# Designing a minibinder against a general stress protein domain

The target is the FMN-binding split barrel domain-containing general stress protein, possibly just one domain of it: MTEHNNTQHDNREKLWELIKDVRYTMISHLNDTHEIHSQPMTMLNSEQMNERQNLYFILRNTNDLVKAAETGRGQIGLSFAKPSDGIYVSISAHAQISTDRILIEQLWNPWAENWFEGKDDPTVRVLIAKAVSAEYWNVTDNKVTQLFKALKGGVTGEAGEPHAEHQKVNLQSNIW

The starting binder has 73 residues: HKKSFNLSFTIPASEAKDAQLAAFAFAYLLENDPEFAAFFESGGEGFDPEAFRREFEQFRDEFGDEFDDEFFN

In silico complex, binder last:
């Protein structure tokens, strides 16, 4: 009984440990021409926040994802990776757009100052990514690294076979 | 100073696996390609989408099966 109720909590904490130090998230959504549009964003969640299901980003009100989320096309993919650790994570989420000033002020940090005229910039929107499910891979073989090095540095060597651990977890939590 | 973020790409919806792989290749390039990392940290000015597409296609052809989309569900 208790073990089944704790699985969703453990999955959220595991996910946080995999993604918390990743600098850029690639966010994908379906655009008006039925193509997958992908763009990098910075996750604003901090260790001080206890919430692990909602992932927060900021973007401009002119970003196509804002219109998509507001017109019923809010299904998005979030991709996190730590290639040096062999960790790759894909999250399925539902996007919600907010202009809540309290939320903007809670999330605001020096990183955001590079992209906006300050927290009072009227073009700021918060993307609330409500996570539904996640998959992760642990690819510990360095074959991928060797391939890209060969393309850039001229290194000629045989790569080992990639090895991957793959797990899929449900993040649609109900407090049980 | 304020950056303009012009790094984006589109992939046909029938290629959802490619969108996932492109995101992973992007992260890989940031760690392992100093020219790409410097370019990205400068705000993406001079980004060459065709060059990125070619590197992504090499990543997909070599490693795509390790990220089989039947596990993406």
């Amino acid at each position: 009984m208790t073990e089944h109720n704790n699985t969703q909590h453990d999955n959220r904490e595991k996910l946080w440990e995999l993604i918390k130090d990743v600098r850029y998230t690639m966010i994908s959504h379906l655009n008006d021409t039925h193509e997958i549009h992908s763009q990098p964003m910075t996750m604003l969640n901090s260790e001080q926040m206890n919430e692990r299901q909602n992932l927060y980003f900021i973007l401009r009100n002119t970003n196509d994802l804002v219109k998509a989320a507001e017109t019923g096309r809010g299904q998005i993919g979030l991709s996190f990776a730590k290639p040096s650790d062999g960790i790759y994570v894909s999250i399925s989420a539902h996007a919600q757009i907010s202009t809540d000033r309290i939320l903007i002020e809670q999330l605001w940090n020096p990183w955001a100052e590079n992209w906006f005229e300050g927290k009072d910039d009227p073009t700021v929107r918060v993307l609330i990514a409500k996570a539904v499910s996640a998959e992760y891979w642990n690819v510990t073989d360095n074959k991928v690294t060797q391939l890209f090095k060969a393309l850039k540095g001229g290194v000629t060597g045989e790569a080992g076979e990639p090895h991957a651990e793959h797990q899929k977890v449900n993040l649609q939590s109900n407090i049980w | 100073h304020k950056k303009s973020f012009n790094l984006s790409f589109t992939i046909p919806a029938s290629e959802a696996k490619d969108a996932q792989l492109a995101a992973f290749a992007f992260a890989y390039l940031l760690e392992n390609d100093p020219e790409f990392a410097a370019f990205f940290e400068s705000g993406g000015e001079g980004f060459d989408p065709e060059a990125f597409r070619r590197e992504f296609e090499q990543f997909r052809d070599e490693f795509g099966d390790e990220f089989d989309d039947e596990f993406f569900n």

## The site

The target offers an exposed strand edge around Ile36 and Ser38, a surface including Tyr24, Pro40, Tyr88 and Trp137, and a helical stretch from Lys143 to Val155. The starting binder pairs its short strand with that edge and lays side chains from its three helices on the other two regions. Its N-terminal loop lies by target Trp115.

All structures and binding outcomes here are computed predictions, not measurements. Each step mutates the best binder so far, called the template, and is judged against it.

## Step 1: D33Q, E41Y, F72H

With D33Q, E41Y and F72H in the sequence, predicted affinity is lower. The mutations remove the charges that pair with target Lys152 and Arg23, and replace a ring that grazes Trp137. Losing the salt bridges may matter, but the variant cannot be placed reliably. The starting design remains the template.

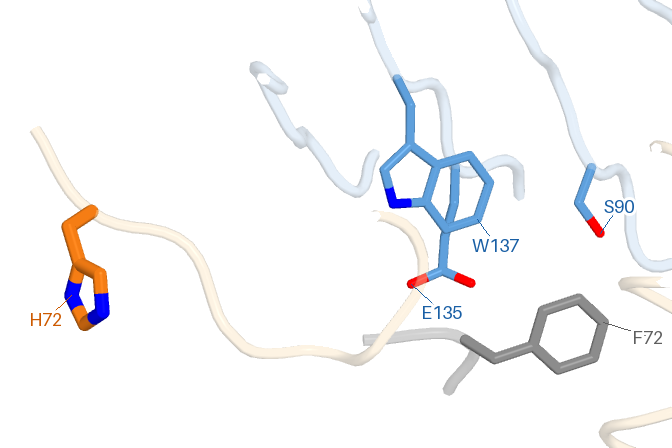
F72H overlaid on the earlier pose near target Ser90, Glu135 and Trp137, with the old side chain gray, the new one orange and target residues blue. The close-ups each come from a single predicted structure, whose polar contacts are dashed; the text goes by what most predictions agree on, which may be fewer bonds.

## Step 2: F5N

Modelling F5N suggests much better binding. Binder Phe5 rests on target Pro40 and Trp115, whereas asparagine finds no lasting partner. The binder shifts, and its first helix gains contacts with target Val22, Phe148 and Lys152 while its third loses some. The benefit may come from this repositioning. F5N enters the template.

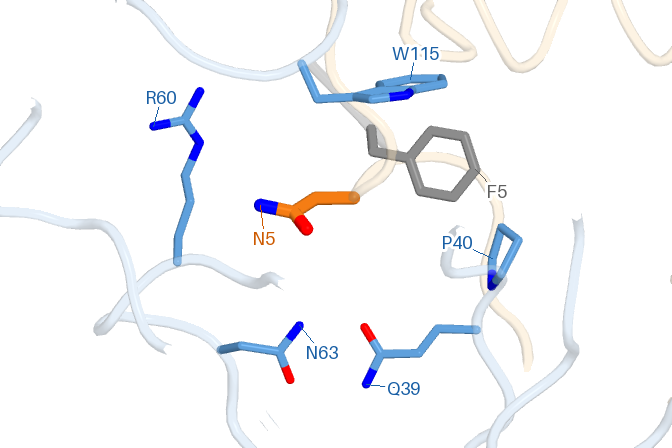
F5N beside target Pro40, Arg60 and Trp115.

## Step 3: K3E

Once K3E is made, the binder is expected to grip more loosely. The lysine only brushes target Arg60 and Trp115, while glutamate forms a backbone hydrogen bond with Arg60. This apparent gain does not explain the result. Lysine stays.

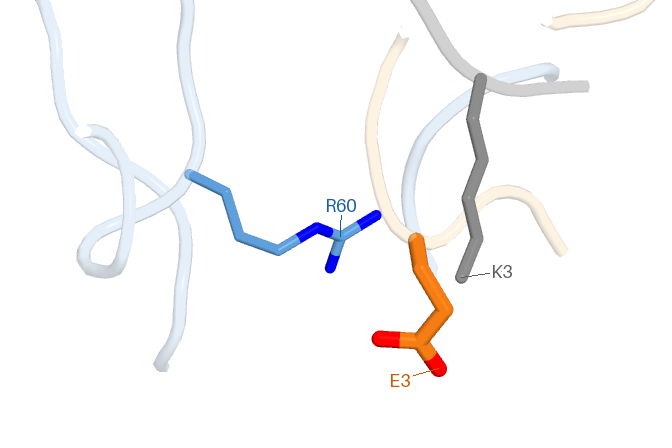
K3E near target Arg60, with the old binder overlaid on the new pose.

## Step 4: E55F

With E55F, predicted affinity is higher. Glutamate in the binder's third helix scarcely reaches target Leu151 and Gly154, but phenylalanine packs against both. A nonpolar ring probably suits this uncharged patch better. Binder Ala37 also meets target Tyr24, and E55F is carried forward.

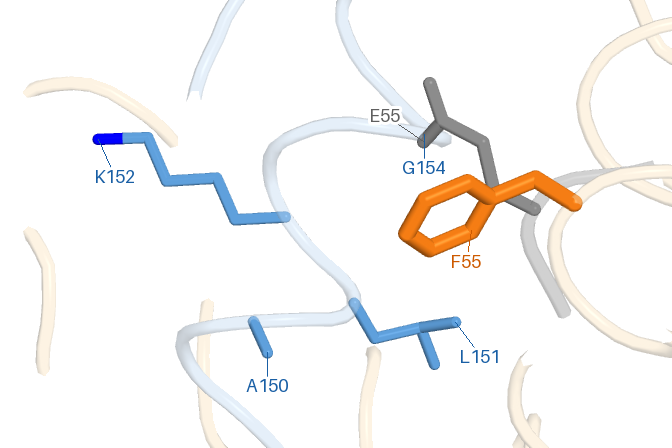
E55F beside target Leu151 and Gly154.

## Step 5: P12V, E31S, F67V

Modelling P12V, E31S and F67V suggests much poorer binding. Binder Glu31 hydrogen-bonds to the backbone of target Arg23 and Tyr24; the shorter serine bonds to that of Ala81 instead. Binder position 67 leaves target Leu147 and Phe148 for Trp137, position 12 loses its faint contacts, and the pose shifts. No single mutation can be blamed, and none is kept.

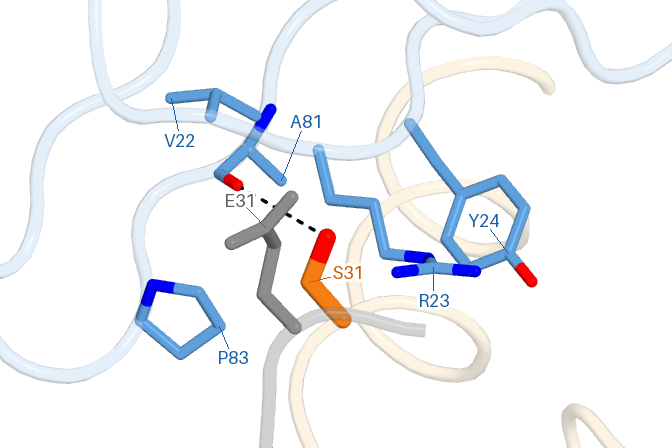
E31S among target Arg23, Tyr24, Ala81 and Pro83.

## Step 6: F40M

After F40M, the computed grip is far looser. Binder Phe40, in the second helix, lies against target Tyr24, Pro40 and Trp115. Methionine keeps only Tyr24, and the binder moves. A broad, rigid ring seems to bridge these residues better than a flexible chain, and phenylalanine stays.

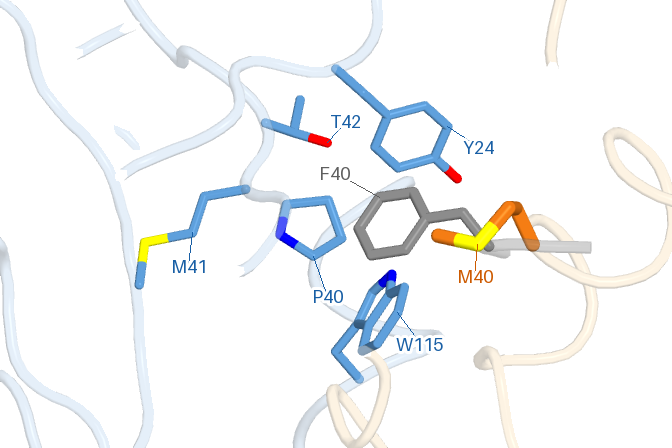
F40M among target Tyr24, Pro40 and Trp115.

## Step 7: E66D

With E66D, predicted affinity is essentially unchanged. The shorter acid trades a salt bridge to target Lys143 for a backbone hydrogen bond with Trp137 and contact with Ala164. These changes may offset each other. The template keeps glutamate.

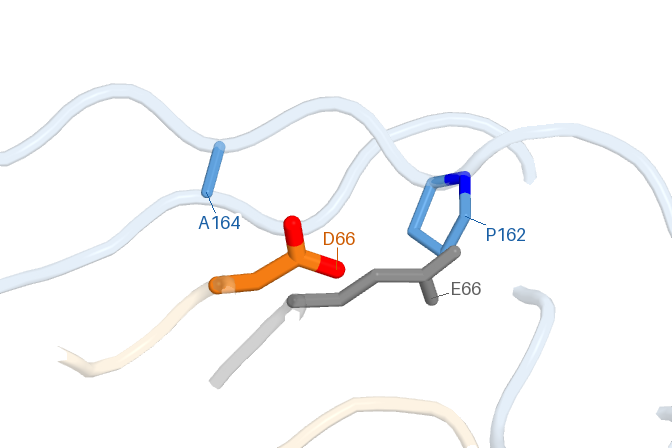
E66D near target Pro162 and Ala164, with the old binder overlaid on the new pose.

## Step 8: S4E, Y28F, F55Y

Modelling S4E, Y28F and F55Y suggests better binding. Where serine grazed target Trp115, binder Glu4 forms a salt bridge with target Arg60. Binder Phe28 preserves packing against target Pro83, Tyr88, Thr145 and Phe148, and adds Lys149. Binder Tyr55 covers more surface around target Leu151 and Gly154, and hydrogen-bonds to the Ala150 backbone, presumably through its hydroxyl. Any of these could help, and all three join the template.

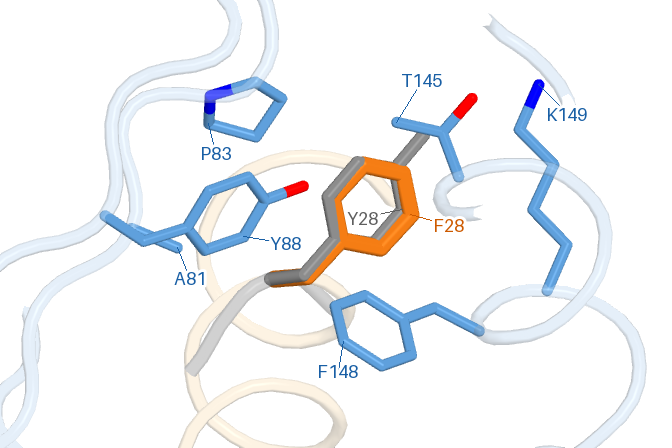
Y28F among target Pro83, Tyr88, Phe148 and Lys149.

## Step 9: A37L, F52L, F63A

Once A37L, F52L and F63A are made, the binder is expected to hold far more loosely. Binder position 37 still touches target Tyr24, but position 52 lets go of target Gly154 and Val155, and position 63 slides from target Leu147 to Phe148. Removing two rings plausibly unseats the binder's third helix, although their effects are not separated. All three are discarded.

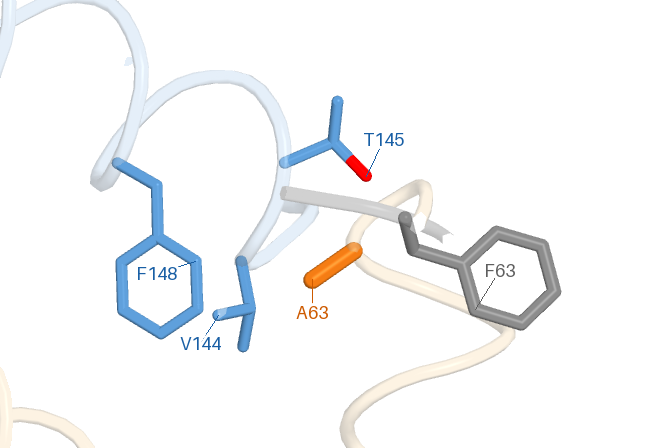
F63A near target Val144, Thr145 and Phe148, with the old binder overlaid on the new pose.

## Step 10: F28L

With F28L, predicted affinity falls. Leucine keeps target Pro83 and picks up Val144, but loses Tyr88, Thr145, Phe148 and Lys149 as the pose shifts. Both tyrosine and phenylalanine can span this pocket, suggesting that it favors a ring over hydrophobicity alone. Phenylalanine stays.

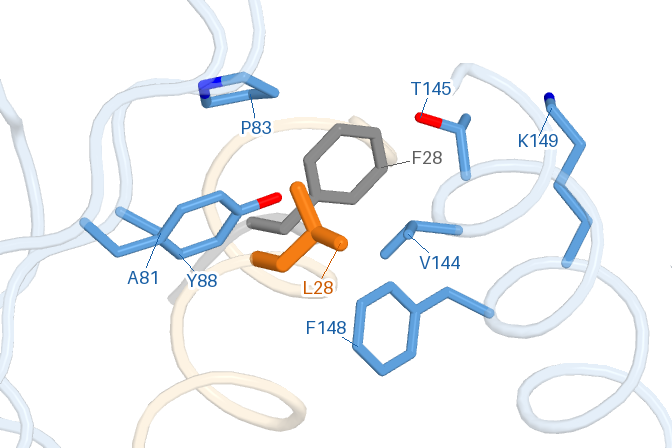
F28L among target Pro83, Tyr88, Val144 and Phe148.

## Step 11: F39K

Modelling F39K points to poorer binding. The ring only skims target Val155, and lysine has no stable contact. Binder Phe24 and Phe52 also lose contacts, so the ring may support other interface residues. The mutation is dropped.

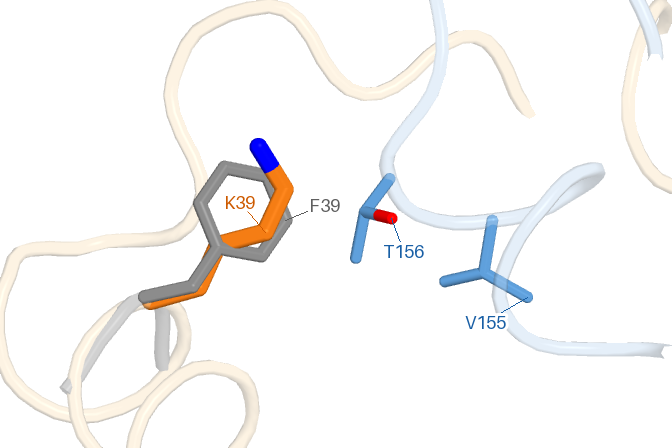
F39K near target Val155 and Thr156.

## Step 12: F56Y, E66S, F71Y

After F56Y, E66S and F71Y, the modelled grip is looser. All three positions disengage: 56 from target Leu151, 66 from target Lys143 and Leu147, and 71 from a target pocket including Tyr88, Trp137 and Val144. Hydroxyls may be costly to bury here, though the serine could also contribute. The template stands.

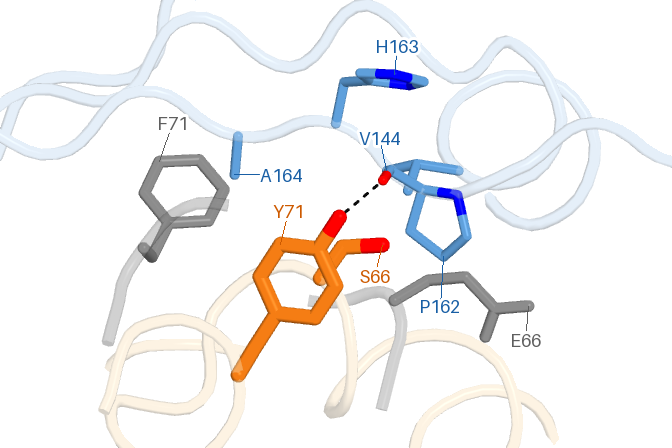
F71Y and E66S near target Val144, Pro162 and Ala164, with the old binder overlaid on the new pose.

## Step 13: E4I, S8Q, F59I

With E4I, S8Q and F59I, predicted affinity is much lower. Binder Ile4 cannot form the salt bridge to target Arg60 and turns to Trp115, while binder Ile59 loses the ring's contact with target Ala150. Binder Gln8 adds a hydrogen bond to target Gln39, apparently too little to compensate in the shifted pose. None is retained.

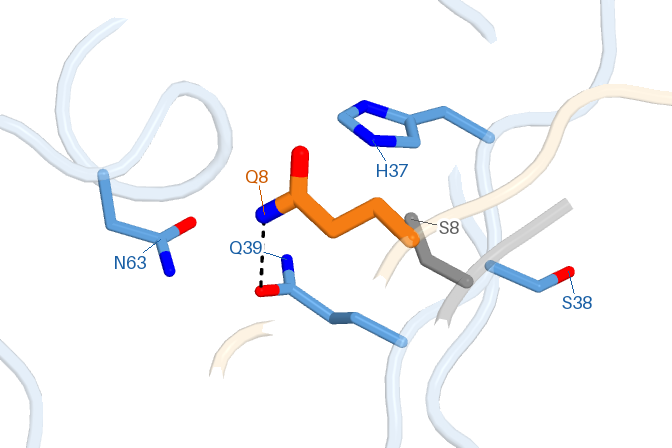
S8Q beside target His37 and Gln39.

## Step 14: F47L

Modelling F47L suggests weaker binding. Phenylalanine reaches target Val155 from a binder loop; leucine does not. The pose shifts, and the binder's first helix loses contacts with target Phe148 and Val155, so the ring may help hold these surfaces together. It stays.

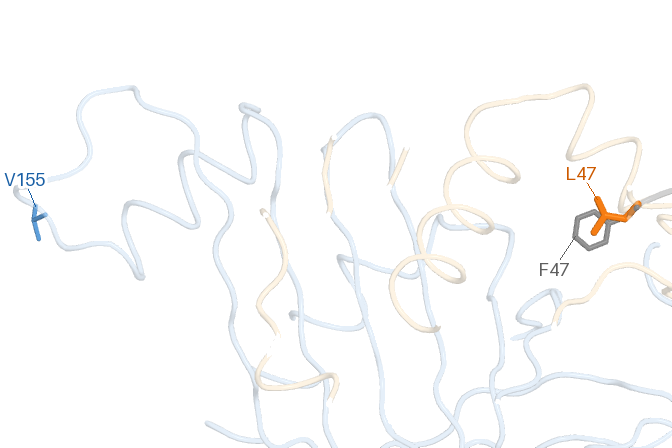
F47L near target Val155.

## Step 15: A37G

Once A37G is made, the binder is expected to grip about as tightly as the template. Removing the methyl group leaves only a glancing contact with target Tyr24, suggesting that this packing contributes little. Alanine is retained.

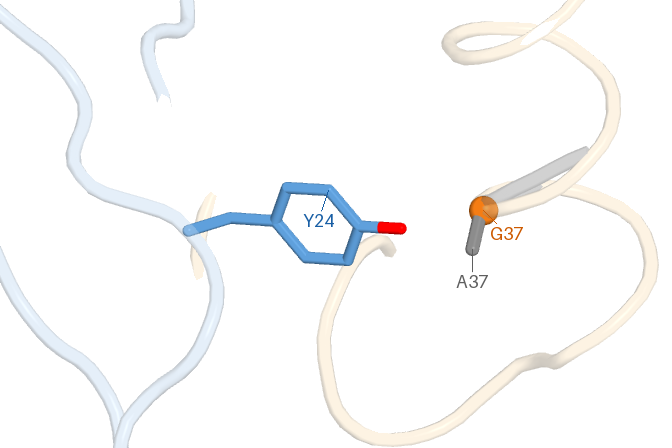
A37G beside target Tyr24.

## Step 16: P12Y, F47Y, E62T

With P12Y, F47Y and E62T, predicted affinity drops sharply. Binder position 12 moves from the fringe of target His34 and Glu35 onto His37. Binder Tyr47 loses target Val155, and previously free position 62 grazes target Lys143 and Leu147. The whole binder sits differently, so local contacts cannot identify the cause. The set is discarded.

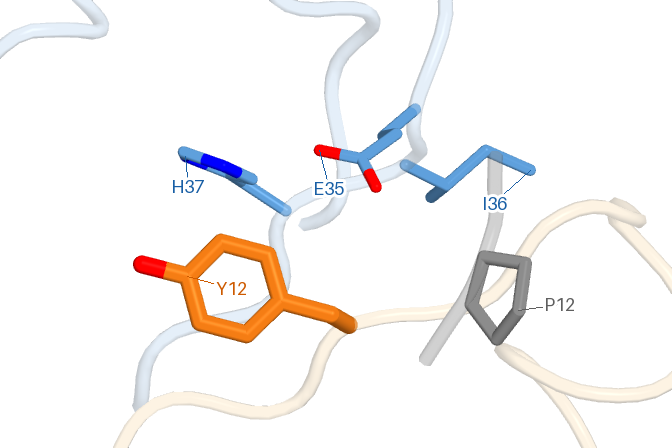
P12Y near target Glu35, Ile36 and His37, with the old binder overlaid on the new pose.

## Step 17: A25H

Modelling A25H indicates poorer binding. Histidine keeps alanine's contact with target Phe148, hydrogen-bonds to its backbone and reaches Leu151. However, binder Phe24, Glu31 and Phe52 lose contacts, perhaps because the extra bulk disturbs the wider fit. Alanine stays.

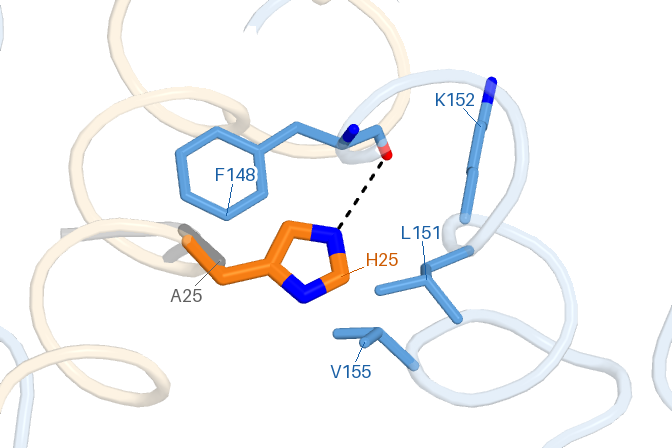
A25H among target Phe148, Leu151 and Val155.

## Step 18: L21W, F28D, Y55Q

After L21W, F28D and Y55Q, the predicted grip is far weaker. Either residue at binder position 21 merely brushes target Phe148. Binder Asp28 hydrogen-bonds to target Tyr88 but puts a charge against Pro83 and Phe148, probably at a cost. Binder Gln55 keeps only target Leu151. Either ring's loss could matter, and the template is unchanged.

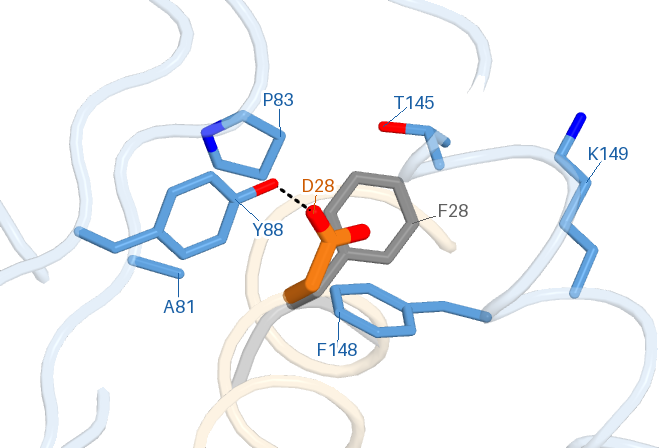
F28D among target Pro83, Tyr88 and Phe148.

## The resulting design

The best design comes from step 8. It carries S4E, F5N, Y28F and E55Y, and is predicted to bind far better than the start.

Its sequence is: HKKENNLSFTIPASEAKDAQLAAFAFAFLLENDPEFAAFFESGGEGFDPEAFRRYFEQFRDEFGDEFDDEFFN

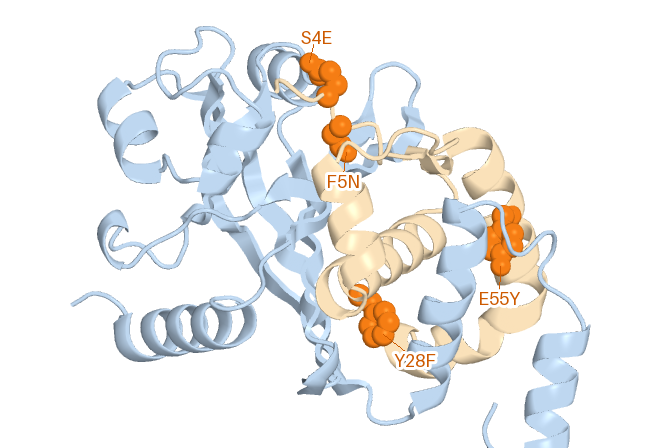
The final complex, with the target pale blue, the binder pale orange and side chains that differ from the start as orange spheres.

## What this target wants

The predictions favor a binder that pairs its strand with target Ile36 and Ser38 and covers the nonpolar patches with aromatic rings. Single mutations support phenylalanine at binder position 28, between target Pro83, Tyr88 and Phe148; at 40, across target Tyr24, Pro40 and Trp115; and at 47, against target Val155. They also support a ring at 55, beside target Leu151 and Gly154, and at the more peripheral 39. The binder's phenylalanines at 52, 56, 59, 63, 67 and 71 look useful too, though that evidence comes from combined mutations.

Among polar binder residues, the predictions strongly favor asparagine over phenylalanine at 5. The preferred design also pairs binder Glu4 with target Arg60, binder Asp33 with target Lys152, and binder Glu31 with the target backbone, although none is tested alone.

The predictions disfavor shrinking the interface rings or swapping them for polar or charged groups, as well as histidine at binder position 25 and glutamate at 3. An added hydrogen bond does not by itself improve predicted binding, so each mutation has to be judged across the whole interface.